Designing a minibinder against a basic, aromatic patch on a PadR family transcriptional regulator

The target is a PadR family transcriptional regulator, possibly a single domain of it, and its site poses a mixed chemical problem. Arginines and lysines crowd around exposed tryptophans, with small polar residues and a few greasy side chains between them. A binder has to answer the positive charge without neglecting the nonpolar surface. Every structure and every outcome described here was computed, and none was measured.

Target sequence: MKRDDRKTIRGKGWKRTTSIALDKYTAISSAILEVLTTEPMSFSDVVRGVKRRVKSFSGSIAWYTITCLRELESQKKIIRHKTKPVGYTKKNS

Starting binder, a minibinder of 84 residues: QSEEERREEVRDMAENLVDIFDDMDEDEEEAALELISDFVEILKKLSPDQRKEALEVLEEGAEDSSPKVRELVELLIKLWKASQ

Structure prediction before any mutation:
């Protein structure tokens, strides 16, 4: 794997950044944006939808999903709602 | 991917997991449980040395963290041990 094909991710308030393979970021973030609507979805529902869309993915889909959700939130492409349970929506553009 | 690159990646994931636990809202328990379950499966696939290192990173991170984060890390370790 080429090192210059990575995406650096920093969640709001995190002590450090992490980096993931760019192709994994692209696959998971695209799947998230396809799964999300303006109706709130729980984390588990998002993961289930991502799993249906990313076949043959190597790695923890849950871990990549939460990591990409935090990056998409920082980019203001999604909204994390403080509901019970927490819900995620795509931001209207 | 070399053995050193895999070891570094697992260490980075463990450190990031502590940050994610610390960033989670009180109402994100479902997400925390799913992440714990997935990380237990990752631990099963690691070499004994990589697993020991990953667990040490989690324990060290939990020491400097809130009681909530410590409880989540303790649960992860408990579930890992139960799966043996």

In the starting model, two binder helices and the loop between them covered the site. On helix 1, binder N16 and I20 met target W14, while binder D19 and D23 paired with target arginines. In the loop, binder D25 and E28 faced more positive charge. On helix 2, binder E30 and E34 bonded to target S44, L35 lay against A62 and I66, and D38 bonded to S60. This design was the first reference.

1. The first variant combined D23->N, M24->R and D38->E, and it was predicted to impair binding strongly. In the reference, binder D23 formed salt bridges with target R70 and R80, M24 sat at the edge of R70, and D38 held S60 and the backbone of A62. The variant's model was too uncertain for its new contacts to be read. Adding a positive side chain near R70 may have hurt, but the three changes were not separated. The reference stayed.

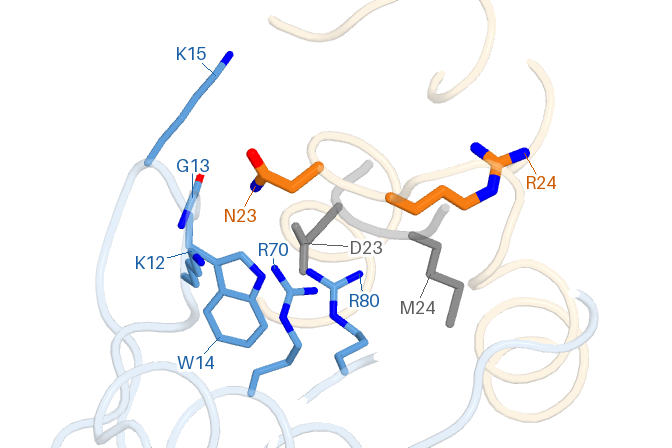
D23->N and M24->R, with the old side chains gray, the new ones orange and the target's K12, G13, W14, K15, R70 and R80 blue. Here and below, any dashes link polar atoms that lie close in one sampled model; the description keeps to bonds found in a majority of the models.

2. Next came a single loop change, D25->E, and it was predicted to improve binding. Aspartate 25 had made salt bridges with target R80 and K82. Glutamate kept the negative charge but lost both of those pairings, resting instead against K82 and V86. Nearby, binder N16 gained a hydrogen bond to W63, and D23 gained one to W14. The contacts don't settle why the trade paid. The variant became the new reference.

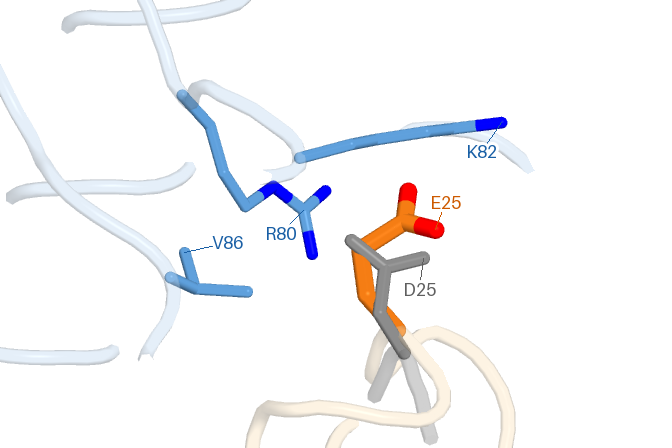
D25->E in the binder loop, drawn with target residues R80, K82 and V86.

3. Three tryptophans went in together: E25->W, L35->W and D64->W. Binding was predicted to be strongly impaired. Before the changes, binder E25 lay along target K82 and V86, L35 filled in against A62, W63 and I66, and D64 hardly reached K15. No dependable arrangement emerged for the variant, so its contacts can't be compared. Tryptophan is much bulkier than leucine and may not have fitted at position 35, though any of the three could be to blame. The reference was kept.

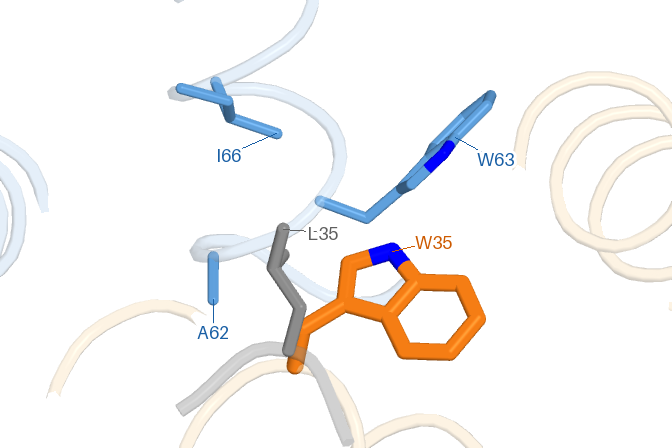
L35->W on binder helix 2, drawn with target residues A62, W63 and I66.

4. The fourth variant made one change, E30->Q, at the start of helix 2, and it was predicted to impair binding. Glutamate 30 had hydrogen-bonded to target S44 and lain against it; glutamine merely grazed that serine. The hydrogen bond between binder N16 and target W63 disappeared as well. Glutamine is nearly the same size but uncharged, and the weaker hold on S44 probably explains the drop. The reference did not move.

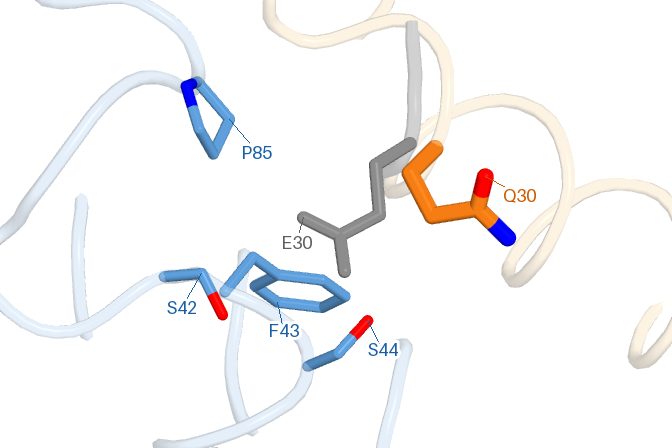
E30->Q, drawn with target residues S42, F43, S44 and P85.

5. D23->T and S65->A were tried as a pair, and the pair was predicted to improve binding. Binder D23 had made salt bridges with target R70 and R80. Threonine gave those up, but it kept hydrogen bonds to W14 and R70, a bond from its own backbone to R80, and contact with W14, now joined by G13. Position 65 lay at the fringe before and touched nothing steadily after. The contacts don't explain why losing the charge helped, and the two changes were not tested apart. Both went into the new reference.

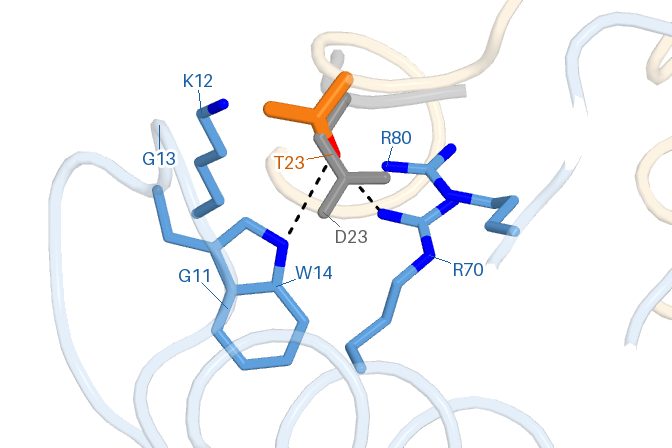
D23->T on binder helix 1, drawn with target residues G11, K12, G13, W14, R70 and R80.

6. A31->W, alone on helix 2, was predicted to impair binding. Alanine 31 had rested on target F43, and tryptophan covered both F43 and I66. Yet its neighbour E30 lost the hydrogen bond to S44, and N16 came away from W14. So large a side chain may have disturbed the contacts around it, which would make more nonpolar surface a poor bargain here. The reference remained as it was.

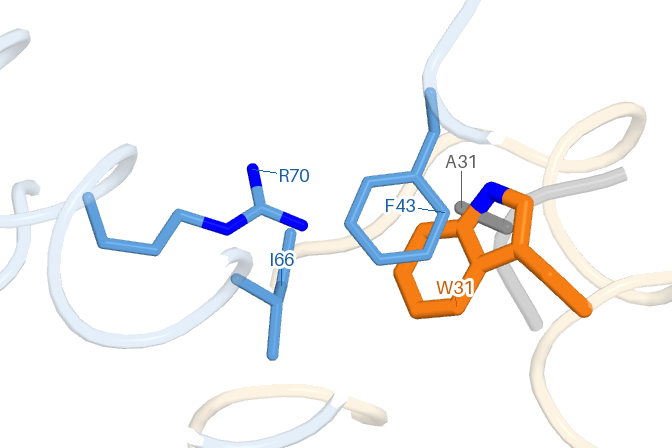
A31->W, drawn with target residues F43, I66 and R70.

7. At loop position 28 the charge was reversed, E28->R, and the variant was predicted to impair binding strongly. Glutamate 28 had bridged target R70 and R80, hydrogen-bonded to Y88 and touched V86. Arginine still lay against R80 and V86, but now with positive charge facing positive charge. That repulsion, added to the lost salt bridges, is the likely cause. The earlier reference carried on.

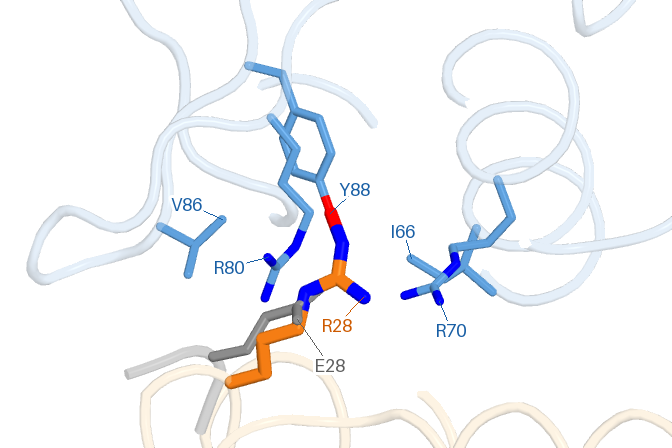
E28->R, drawn with target residues I66, R70, R80, V86 and Y88.

8. Variant eight brought together T23->H, M24->Q and A31->G, and it was predicted to impair binding strongly. Histidine 23 stayed against target G13 and W14 and bonded to the backbone of G13, but threonine's bonds to W14, R70 and R80 were gone. Glutamine 24, like methionine before it, remained peripheral. Glycine 31 hardly met F43, plausibly because it has no side chain to offer. The damage can't be divided among the three, and the reference was unchanged.

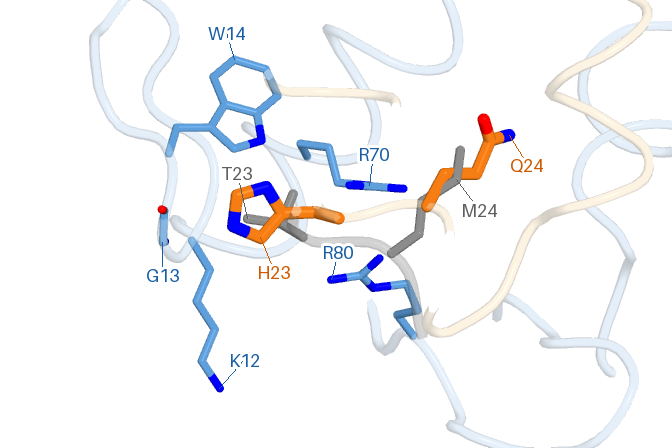
T23->H and M24->Q, drawn with target residues K12, G13, W14, R70 and R80.

9. A second charge reversal, E34->K on helix 2, was predicted to improve binding. Glutamate 34 had lain against target F43 and S44 and hydrogen-bonded to S44. Lysine gave up the serine, kept F43 and added A62. Elsewhere, binder E9 regained a salt bridge with target K24, and M13 reached S60. The local contacts don't clearly account for the gain, since a hydrogen bond was lost. Lysine 34 joined the reference.

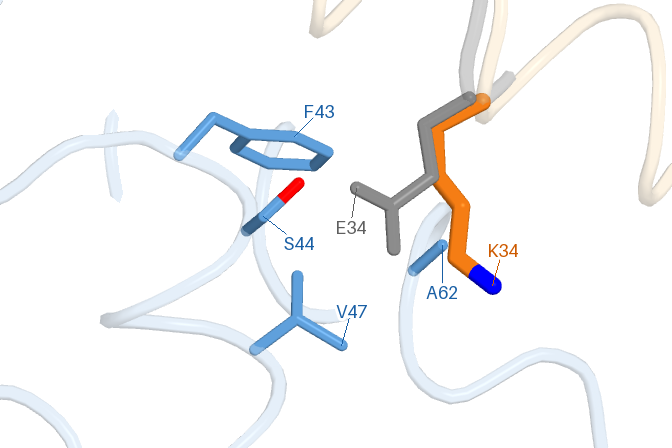
E34->K, drawn with target residues F43, S44, V47 and A62.

10. I20->R and E30->N were changed together, and binding was predicted to be strongly impaired. Isoleucine 20 had sat against target W14 and I66, while E30 held S44. The model of the variant was not firm enough to show what replaced those contacts. A charged side chain is a poor substitute for a greasy one beside W14 and I66, which may be part of the reason, but asparagine 30 shares the suspicion. The reference stood.

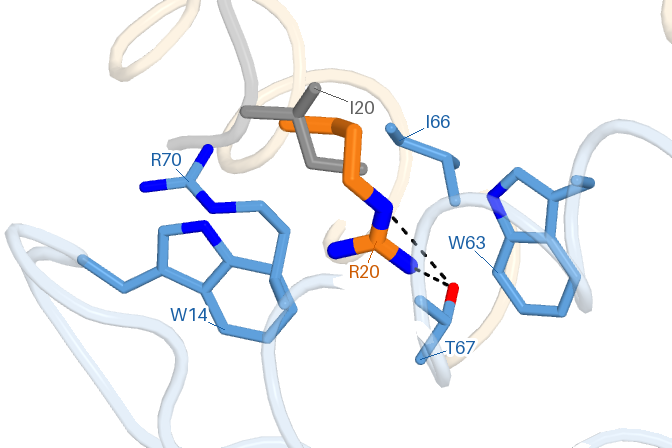
I20->R on binder helix 1, drawn with target residues W14, W63, I66, T67 and R70.

11. N16->H was paired with E30->N, and this variant too was predicted to impair binding strongly. Histidine 16 held on to target W14, T18 and W63 and exchanged its hydrogen bond to W63 for one to T67. Asparagine 30, a shorter and uncharged side chain, only skimmed S44, where glutamate had bonded. That loss may have mattered more than the change at 16, but the pair leaves it open. The reference was retained.

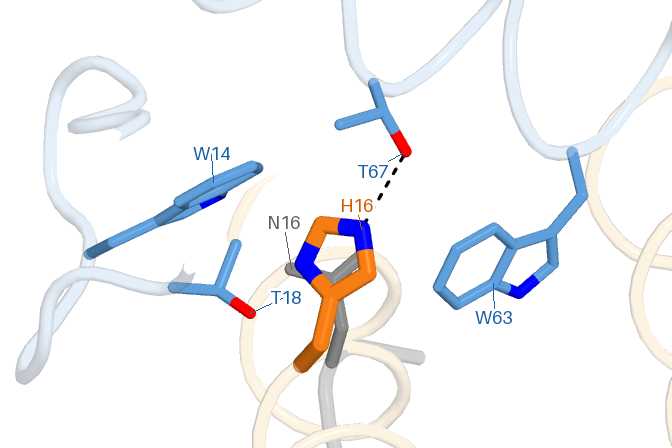
N16->H, drawn with target residues W14, T18, W63 and T67.

12. The twelfth variant carried M24->L, D27->N and A31->I, and it was predicted to improve binding strongly. Leucine 24 stayed marginal, near target R70. Asparagine 27 bonded through its side chain to the backbone of T83, kept the backbone-to-backbone bond with V86 and lay against V86, where aspartate had lain against K84. Isoleucine 31 added I66 to the F43 contact. More nonpolar cover from a modest side chain may have contributed, though no single change can be credited. All three entered the new reference.

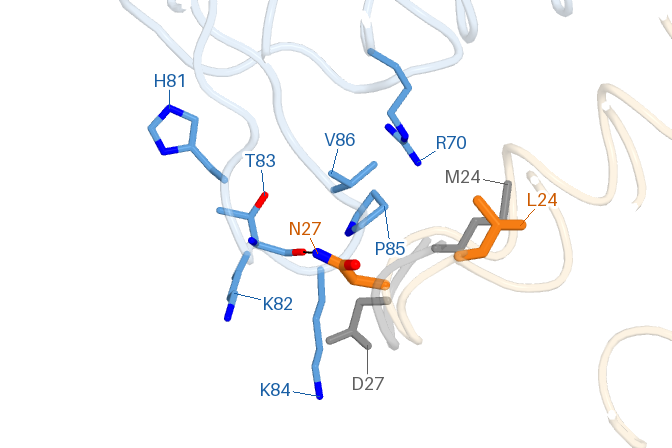
D27->N and M24->L, drawn with target residues R70, H81, K82, T83, K84, P85 and V86.

13. V10->A, N16->S and E30->F followed, and binding was predicted to stay about the same. Position 10 had no steady contact before or after. Serine 16 kept the hydrogen bond to target W63 and the contact with W14 but lost T18. Phenylalanine 30 dropped its bonds to S44 and lay against F43 instead. Aromatic contact may have made up for the lost polar ones, though the changes were not separated. With no gain, the reference held.

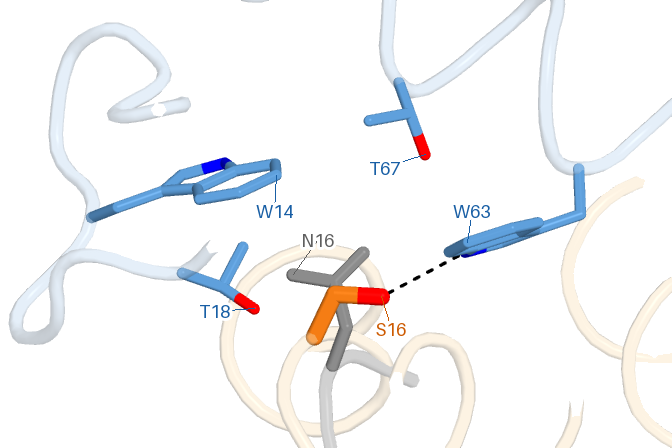
N16->S, drawn with target residues W14, T18, W63 and T67.

14. Q1->K and N27->L were predicted to impair binding strongly. Residue 1 went from a glancing contact to none. Leucine 27 lay against target K82 and K84, losing the side-chain bond to the backbone of T83, the backbone bond with V86 and the contact with V86. Leucine's side chain cannot hydrogen-bond, which probably counted against it, although lysine 1 came along too. The reference was left alone.

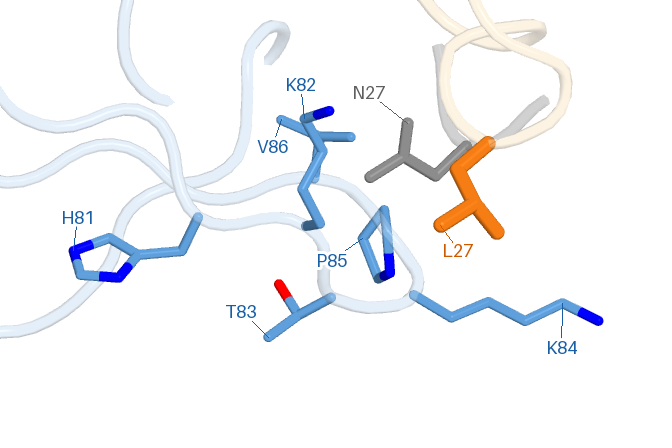
N27->L in the binder loop, drawn with target residues H81, K82, T83, K84, P85 and V86.

15. Q1->L, E9->Q and E25->D were combined, and the variant was predicted to impair binding. Leucine 1 settled on target S58. Glutamine 9 stayed near Y64 and bonded to the backbone of S60, but, being neutral, it could not keep the salt bridge with K24. Aspartate 25 gained contact with K82 and V86, while N27 lost V86. The missing charge at position 9 may have weighed most, but this was not isolated. The reference persisted.

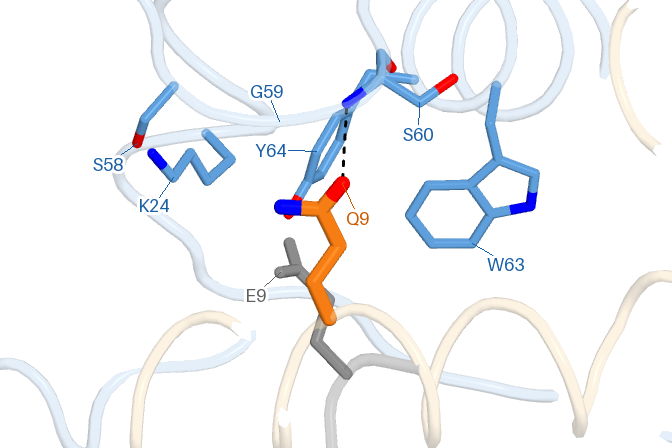
E9->Q, drawn with target residues K24, S58, G59, S60, W63 and Y64.

16. E28->A and E30->F were predicted to impair binding strongly. Alanine 28 could not form the salt bridges to target R70 and R80 and scarcely met V86. Phenylalanine 30 found no steady partner, so S44 was lost too. Removing the negative charge at 28 is the likelier cause, given the arginines it faced, but both changes were present. The reference was not replaced.

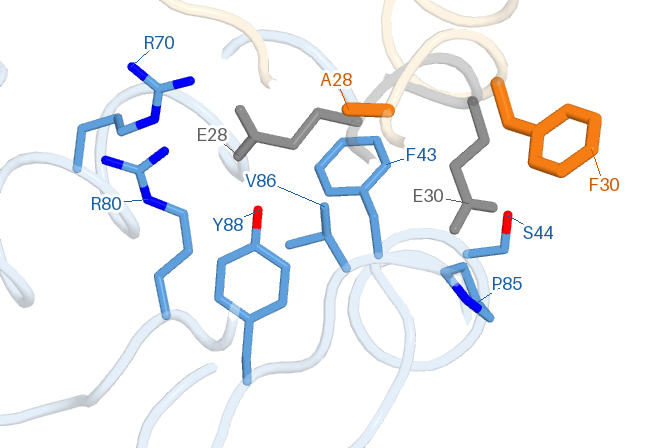
E28->A and E30->F, drawn with target residues F43, S44, R70, R80, P85, V86 and Y88.

The best design overall was therefore the twelfth variant, predicted to bind far better than the start. It differs from the start by D23->T, M24->L, D25->E, D27->N, A31->I, E34->K and S65->A.

Final binder: QSEEERREEVRDMAENLVDIFDTLEENEEEIALKLISDFVEILKKLSPDQRKEALEVLEEGAEDASPKVRELVELLIKLWKASQ

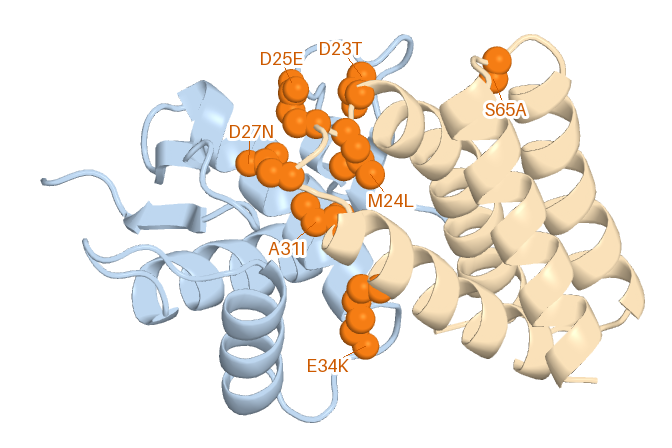
The whole final complex, with the target pale blue, the binder pale orange and the side chains that differ from the start as orange spheres.

What did this target want from a binder? The predictions favored a negative charge at position 28, facing target R70 and R80; reversing it alone was costly. They favored glutamate at position 30 to hold S44, since glutamine alone was worse, while phenylalanine was tolerated in one combination and not in another. Position 31 suited a mid-sized nonpolar side chain against F43 and I66: tryptophan alone was worse, and isoleucine came in with a strong gain it shared with two other changes.

Leucine at 35 and isoleucine at 20 served the nonpolar surface around W14, A62 and I66, and the bulky or charged replacements appeared only in combinations that failed. Asparagine at 27 suited the stretch from T83 to V86 better than leucine did, again with companions present. Glutamate at 9 offered a partner for K24. Negative charge was not needed everywhere, because threonine at 23 and lysine at 34 both came with gains that the contacts don't fully explain. The predictions advise against putting positive charge opposite R70 and R80, giving up the hold on S44 without a replacement, and assuming that a larger aromatic side chain will bind better.